Changing an antibody Fv against cingulin

The target is cingulin, from Streptococcus: MKEDLYKLELEFDSKMKQLKKKEESLEEDLSYFLQQTDLLKEEVYRMAEGELPAEVHTYFFQMDENSERFRRDVFEQLDQIQEERSKLKWEYDNEIDAFYKNQKKLESKSKKNQ

The starting design, numbered sequentially along each chain, is: VH: QVQLQESGPGLVKPSETLSLTCTVSGFSISDSLWHWVRQAPGKGLEWLGVISGGGTTSYNTPFTSRLTISVDTSKNQFSLKLSSVTAADTAVYYCARLGEAYSAHWGQGTLVTVSS VL: EIVLTQSPDFQSVTPKEKVTITCRASQSVDSSLHWYQQKPDQSPKLLIKHANTLLSGIPSRFSGSGSGTDFTLTINSLEAEDAATYYCQQYSYSGSTFGQGTKLEIK

Modelled complex:
């Protein structure tokens, strides 16, 4: 009875931790990518002594497009994680409800044997 | 139950920064995506942006230069800052948890008027 | 960016009539389209999720249909309390988009 509830909780917590690790990894990757992009831009500014040639503007535009594409890709995966987390919560709540319904059924059987 | 409550000044002067906070209860802010949506008087709903519990943001394109959304996990709050406001930014501002499978949760909304 | 276009913008309706509101997406959203009701001075209220799934507690006179780009919200026998503005919403991982709204008034 309590051991079955404990197993449900452990499984739920384990899956939630896996999703949390995936989420944190995605956010770390995005943060690192954006930081490296900014550092590269700053280095180019420094080498050009503050006056950017026309061809450098093209490269900066491409870097910004890559950053925005990567940000979109990360948010696609974060949204999927939110949906999976919400699905797991819904399934967990249903399993808990089903467990209590079965416990109530077993209690009725026990009273019948009296 | 998840509950969201907006707070902040109801009056902001033109060119200043609009600043609002959403306090979340009944759910950990770290475990979901959190949105800001606004509605100008007599107009439709306009999505502003989203923040993850870890602080990653995505903004609606017209707002990318003016909008900052942030999260404070210790207070279970997330916030909105919209700079260089004009009368066009007068609206009811909602904080929300948006999703498809398990229902949206909306704050009550707070009117912010931009006027001198 | 996905644009949602609702029709009509406004409709004045007699009680007990059937009302149909349409929402057209600029590109396919499969069934990831939701319908909201908003009464004056209130937060939006979700009525229908995933094009056709009625939320618990919403009257059965409300129904939704469609997939891809063309969606319909139907109120089969309008009640006075249904006077509100209705929005379709698509939810995407780069953000959310709302239709411009359809205001229903009672004659």
């Amino acid at each position: 009875m309590k051991e079955d509830l404990y197993k449900l909780e452990l499984e739920f917590d384990s899956k939630m931790k896996q999703l949390k690790k995936k989420e944190e990894s995605l956010e770390e990757d995005l943060s690192y990518f954006l930081q490296q992009t900014d550092l590269l831009k700053e280095e180019v500014y420094r080498m050009a002594e503050g006056e950017l040639p026309a061809e450098v503007h093209t490269y900066f535009f491409q870097m910004d497009e890559n950053s925005e594409r990567f940000r979109r890709d990360v948010f696609e995966q974060l949204d999927q994680i939110q949906e999976e987390r919400s699905k797991l919560k819904w399934e967990y709540d249903n399993e808990i409800d089903a467990f209590y319904k079965n416990q109530k059924k077993l209690e009725s059987k026990s009273k019948k044997n009296q | 139950q998840v509950q969201l409550q907006e707070s902040g000044p109801g009056l902001v002067k033109p060119s200043e920064t609009l600043s609002l906070t959403c306090t979340v209860s009944g759910f950990s802010i770290s475990d979901s995506l959190w949105h800001w949506v606004r509605q100008a008087p007599g107009k439709g709903l306009e999505w502003l942006g989203v923040i993850s519990g870890g602080g990653t943001t995505s903004y609606n394109t017209p707002f990318t230069s003016r909008l900052t959304i942030s999260v404070d996990t210790s207070k279970n709050q997330f916030s909105l800052k919209l700079s260089s406001v004009t009368a066009a930014d007068t609206a009811v501002y909602y904080c929300a948890r948006l999703g498809e499978a398990y229902s949206a949760h909306w704050g009550q909304g707070t009117l912010v008027t931009v006027s001198s | 960016e996905i644009v949602l276009t609702q029709s009509p913008d406004f409709q004045s309706v007699t009680p007990k009539e059937k009302v149909t509101i349409t929402c057209r997406a600029s590109q396919s959203v499969d069934s990831s389209l939701h319908w909201y009701q908003q009464k004056p001075d209130q937060s939006p209220k979700l009525l229908i999720k995933h094009a056709n799934t009625l939320l618990s507690g919403i009257p059965s006179r409300f129904s939704g249909s469609g997939s891809g780009t063309d969606f319909t919200l139907t109120i089969n026998s309008l009640e006075a309390e249904d006077a509100a503005t209705y929005y379709c919403q698509q939810y995407s991982y780069s953000g959310s988009t709302f239709g411009q709204g359809t205001k229903l008034e009672i004659k």

Every structure described here, and every gain, loss or tie in binding, is a computational estimate rather than a measurement.

Will the target be bound less tightly after VH L33F? Yes, far less tightly in the prediction than by the starting design, which remains the best so far, or the incumbent. VH Leu33 rests against target Leu78, Asp79 and Gln82, and its backbone hydrogen bonds to Gln82. The mutant cannot be placed reliably on the target, so it is only an inference that the ring is too bulky for this spot.

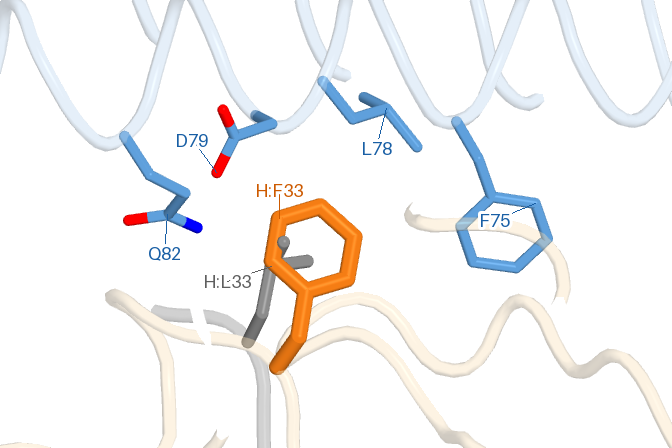
VH L33F is shown with target Phe75, Leu78, Asp79 and Gln82, with the old side chain gray, the new one orange and the target residues blue. The close-ups each come from a single predicted structure, whose polar contacts are dashed; a bond that most other predictions lack is treated as absent in the text.

Does the VH S58P mutant bind more tightly than the incumbent does? No, it is predicted to bind much less tightly. VH Ser58 lies against target Phe75, while the proline version has no dependable bound structure. Proline restricts the backbone and lacks an amide hydrogen, so it may distort this part of CDR-H2.

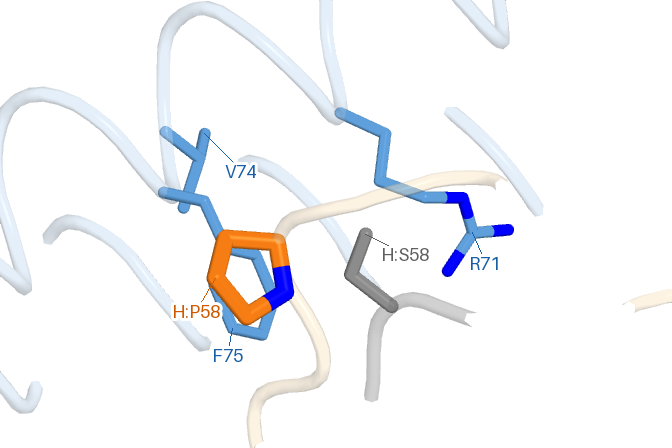
VH S58P is overlaid on the incumbent's pose, beside target Arg71, Val74 and Phe75.

Does the VH S32T mutant still hold onto the target as well as before? No, its computed hold is far weaker. VH Ser32 hydrogen bonds to target Gln82. Threonine keeps the hydroxyl but adds a methyl group, which may crowd the site or turn the hydroxyl away, though the mutant's placement is too uncertain to tell.

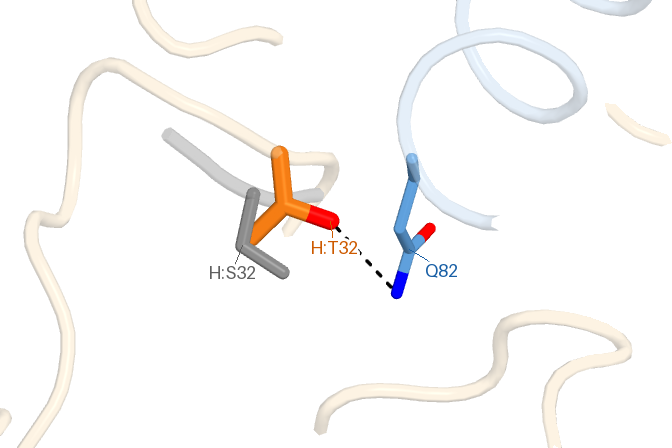
VH S32T appears next to target Gln82.

Is the mutant with VH S52D and VH E100F predicted to improve on the incumbent? No, it is a large step backward. VH Ser52 hydrogen bonds to target Glu27, which an aspartate might repel. VH Glu100 touches target Glu83 and makes a backbone hydrogen bond to it despite their like charges, and phenylalanine trades that charge for bulk. No convincing complex emerges, and neither change can be blamed alone.

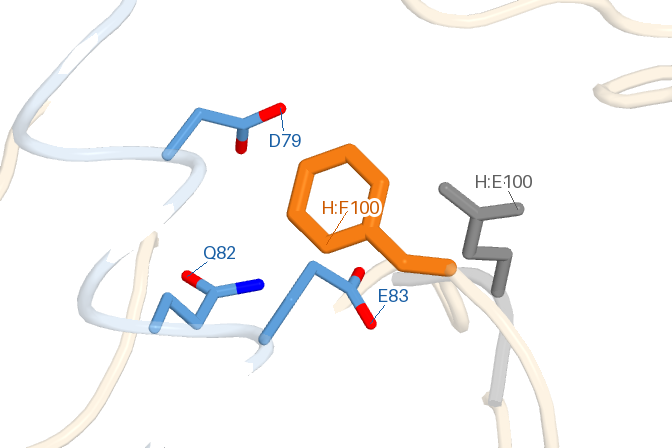
VH E100F is overlaid on the incumbent's pose, near target Asp79, Gln82 and Glu83.

How does the mutant with VL Y91N and VL G95L bind compared with the incumbent? It is predicted to bind more tightly, and both changes carry forward in the new incumbent. VL Tyr91 lies against target Asp79 and hydrogen bonds to it, whereas Asn91 only grazes it. Neither glycine nor leucine at VL 95 keeps a steady contact with the target. The contacts do not explain the gain, and the credit belongs to the pair.

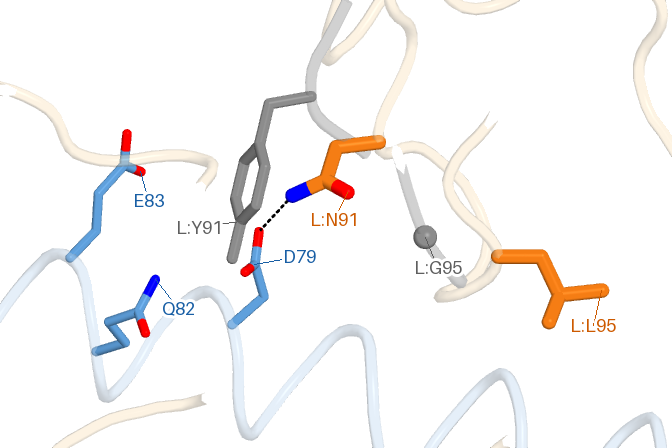
VL Y91N and VL G95L are shown with target Asp79, Gln82 and Glu83.

What is the verdict on VH Y102D: tighter, looser or the same? About the same, by prediction, so the incumbent stays. VH Tyr102 leans on target Ser86 and Lys87, while the aspartate merely brushes target Trp90. Neighboring VH Ala101 gains a contact with target Ser86, which may make up for the missing ring.

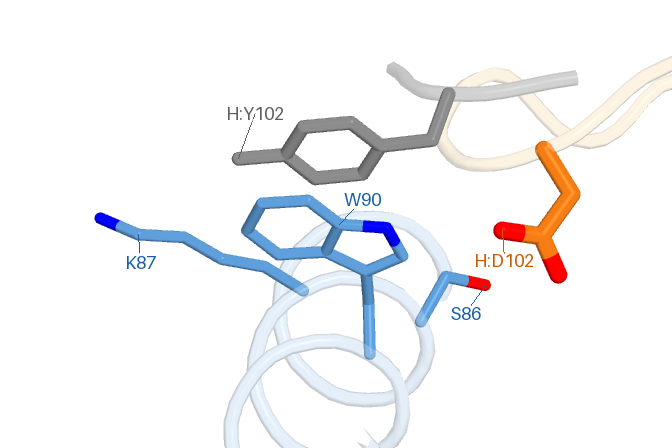
VH Y102D appears with target Ser86, Lys87 and Trp90.

Will the target be bound less tightly after VH G54N and VH A101L? Yes, modelled binding is far weaker. VH Gly54 only just reaches target Glu27, and VH Ala101 sits against target Glu83. Both changes add bulk where room may be short, but with no trustworthy structure for the mutant and neither change tested alone, the cause stays open.

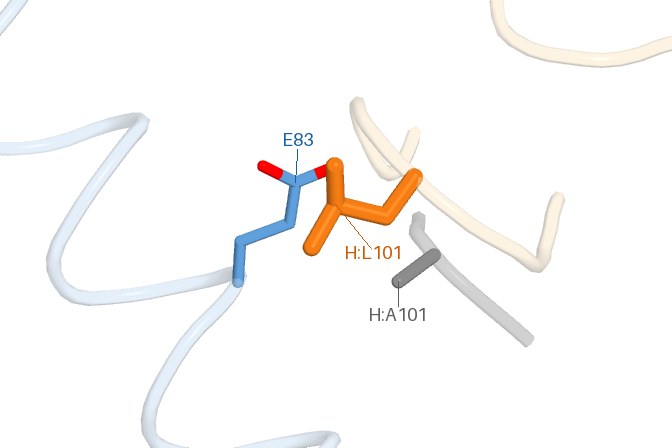
VH A101L is overlaid on the incumbent's pose, next to target Glu83.

Does the VH L33V mutant bind more tightly than the incumbent does? No, it is expected to bind far less tightly. In this incumbent VH Leu33 nestles among target Phe75, Leu78, Asp79 and Gln82, and the mutant finds no clear way to dock. Valine is also hydrophobic, but it is shorter and branches next to the backbone, which suggests that reach and shape matter here.

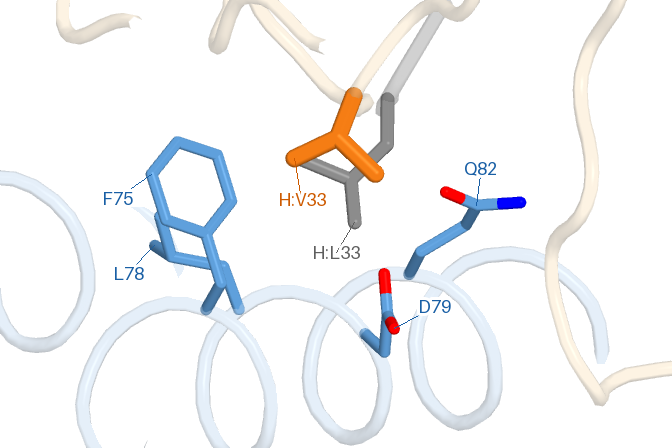
VH L33V is shown among target Phe75, Leu78, Asp79 and Gln82.

Does the VH S52G mutant hold on as well as before? No, it is predicted to hold on much less well. Glycine removes the hydroxyl with which VH Ser52 hydrogen bonds to target Glu27, and the binding arrangement becomes uncertain. Losing that bond, or loosening the loop, could account for the drop.

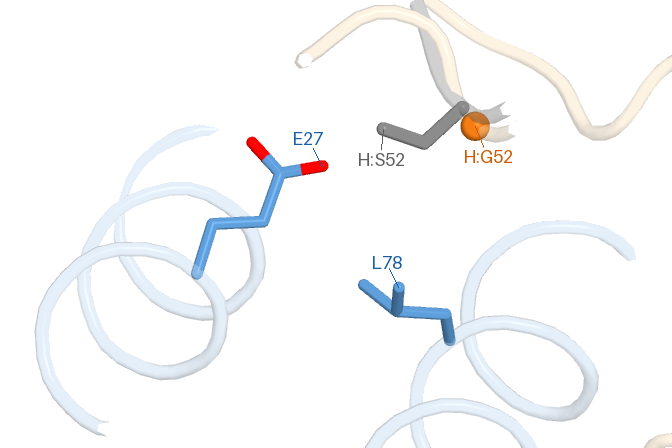
VH S52G appears with target Glu27 and Leu78.

Is the mutant with VH L33I and VH Y102P predicted to be an improvement? No, it is a step backward. VH Ile33 keeps the backbone hydrogen bond to target Gln82 and the contact with Asp79, but gives up leucine's packing against Phe75, Leu78 and Gln82. VH Pro102 loses tyrosine's contacts with target Ser86 and Lys87. Elsewhere, VH Thr56 gains a hydrogen bond to target Glu27 and VL Leu95 meets target Arg72. The lost packing probably outweighs these gains, though either change could be responsible.

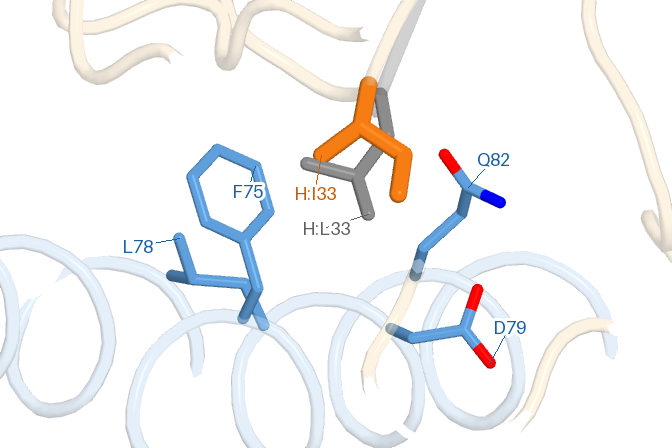
VH L33I is shown among target Phe75, Leu78, Asp79 and Gln82.

How does the mutant with VH S30Y and VH T57I compare with the incumbent? Its computed binding is about equal, so neither change is kept. The backbone hydrogen bonds from VH 30 to target Lys20 and from VH 57 to target Arg71 survive, which may explain the tolerance. VH Tyr30 also lies along target Lys20 and hydrogen bonds to Glu24, and VL Ser94 gains a hydrogen bond to the backbone of target Phe75. Against that, VH Asp31 loses its salt bridge with target Arg85.

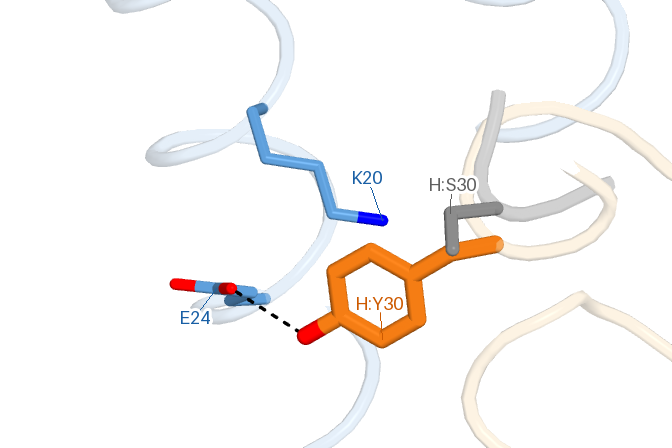
VH S30Y appears with target Lys20 and Glu24.

Is binding tighter, looser or the same with VH L33T? Far looser, according to the prediction. The mutant has no settled position on the target. Threonine is short like valine and polar as well, so it probably cannot replace leucine against the hydrophobic side chains of target Phe75 and Leu78.

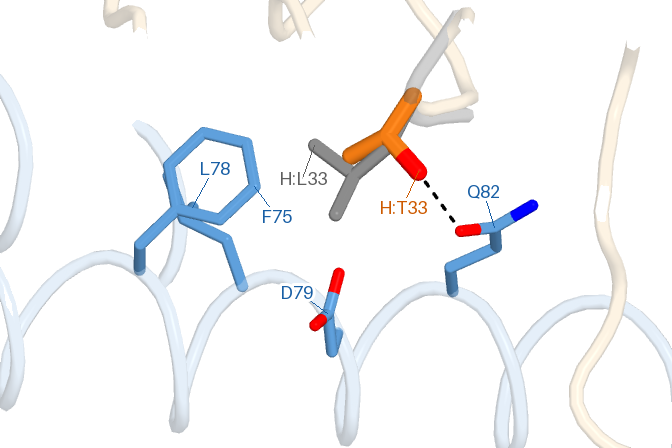
VH L33T is shown among target Phe75, Leu78, Asp79 and Gln82.

Will the target be bound less tightly after VH L33K and VL S94N? Yes, much less tightly in the model. Lysine might seem a partner for target Asp79, but it would also bring a charge to where VH Leu33 meets target Phe75 and Leu78. Asparagine could disturb the fit of VL Ser94 against target Arg72 and Phe75. No reliable complex is available to check either idea, and the two effects cannot be separated.

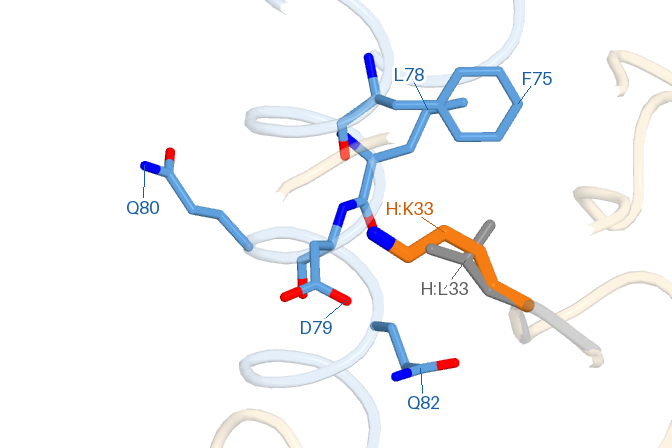
VH L33K is overlaid on the incumbent's pose, with target Phe75, Leu78, Asp79, Gln80 and Gln82.

Does the VH D31Y mutant bind more tightly than the incumbent does? No, predicted binding falls sharply. VH Asp31 engages target Arg85 through a salt bridge, close packing and a backbone hydrogen bond. The mutant's contacts cannot be read with confidence, but a large neutral ring cannot supply the salt bridge and may fit poorly too.

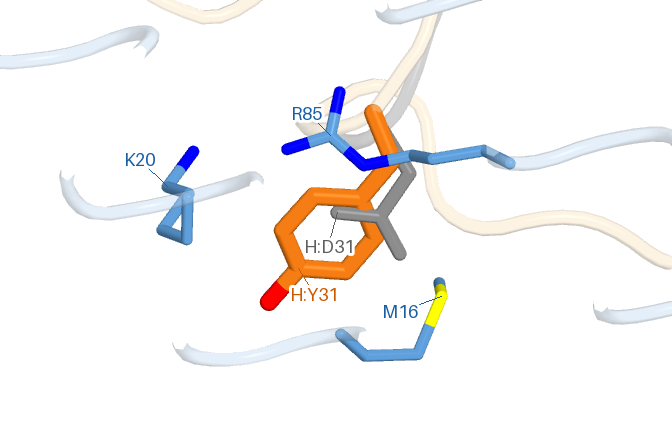
VH D31Y is overlaid on the incumbent's pose, with target Met16, Lys20 and Arg85.

Does the VL S92K mutant still hold on as well as before? Yes, and far better by prediction, so it becomes the incumbent. VL Ser92 hardly reaches target Glu76, whereas the long, positive lysine forms a salt bridge with it, the likely source of the gain. Other contacts shift as well. VH Ala101 gains a backbone hydrogen bond to target Ser86 and a contact with Lys87, and VL His50 hydrogen bonds to target Glu83. In exchange, VH Asp31 loses its salt bridge with target Arg85, VH Leu33 its backbone bond to target Gln82, and VH Tyr102 its contact with target Ser86.

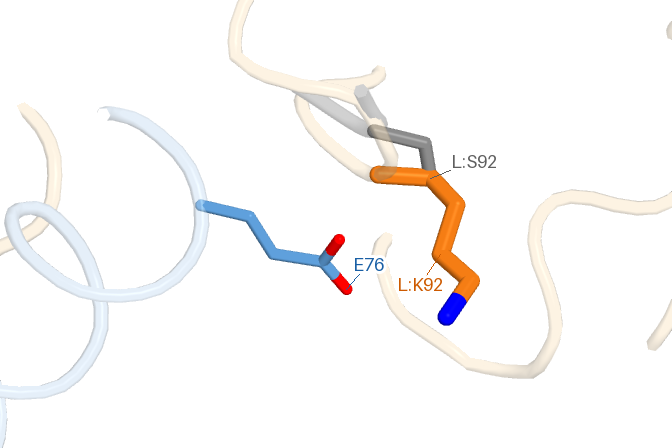
VL S92K appears next to target Glu76.

Is the VH E100H mutant predicted to improve on the incumbent? No, it is a large step backward. VH Glu100 now rests on target Ser86, while histidine instead makes a backbone hydrogen bond to target Glu83. VH Leu33 regains its bond to target Gln82, VH Tyr102 touches target Ser86 again, and VH Arg97 hydrogen bonds to that serine. However, the new contacts of VH Ala101 and VL His50 disappear, which suggests that the incumbent's arrangement of CDR-H3 is worth more than what replaces it.

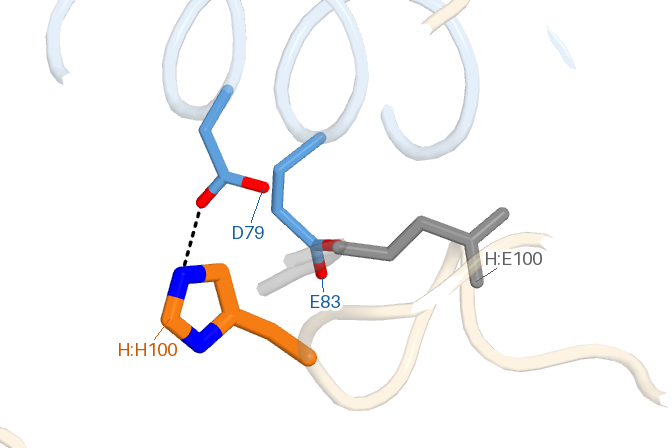
VH E100H is shown with target Asp79 and Glu83, with the incumbent overlaid on the mutant's pose.

The best design overall carries VL Y91N, S92K and G95L. It is predicted to bind far better than the starting design, and its interface is modelled with moderate confidence.

Its sequence is: VH: QVQLQESGPGLVKPSETLSLTCTVSGFSISDSLWHWVRQAPGKGLEWLGVISGGGTTSYNTPFTSRLTISVDTSKNQFSLKLSSVTAADTAVYYCARLGEAYSAHWGQGTLVTVSS VL: EIVLTQSPDFQSVTPKEKVTITCRASQSVDSSLHWYQQKPDQSPKLLIKHANTLLSGIPSRFSGSGSGTDFTLTINSLEAEDAATYYCQQNKYSLSTFGQGTKLEIK

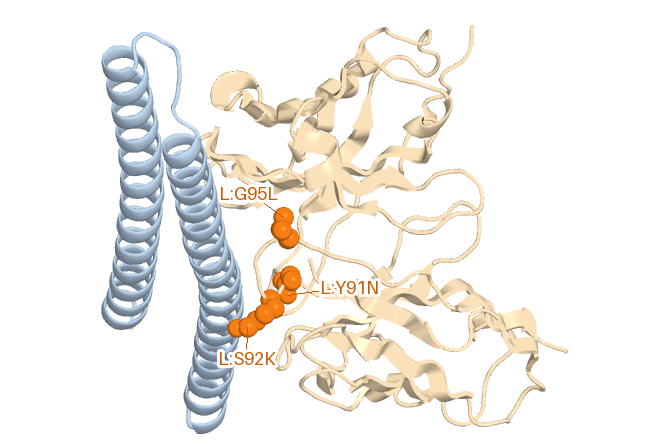
The whole final complex is shown with the target pale blue, the binder pale orange and the side chains that differ from the start as orange spheres.

The predictions favor a binder that follows the target's helical face from Arg71 to Trp90 and also reaches its Lys20 and Glu27. VH supplies most of that interface. Leucine is preferred at VH 33, against target Leu78, Asp79 and Gln82. Small serines suit VH 32 and VH 52, where they hydrogen bond to target Gln82 and Glu27 respectively. Aspartate suits VH 31, where in the final design it forms a salt bridge with target Lys20 and still touches Arg85. VH Val50, Thr56 and Ser58 join VL Ser94 around target Phe75, and glutamate is best kept at VH 100, even with acidic target residues nearby.

The predicted gains come from VL: lysine at 92 to pair with target Glu76, and Asn91 with Leu95, which are supported only as a pair. VH 30 and VH 57, which bond through the backbone, tolerate the larger side chains tried together, and VH 102 tolerates aspartate, all without benefit. The predictions advise against aromatic, shorter or polar replacements at VH 33, an extra methyl at VH 32, loss of the hydroxyl at VH 52, proline at VH 58, and rings in place of the acids at VH 31 and VH 100.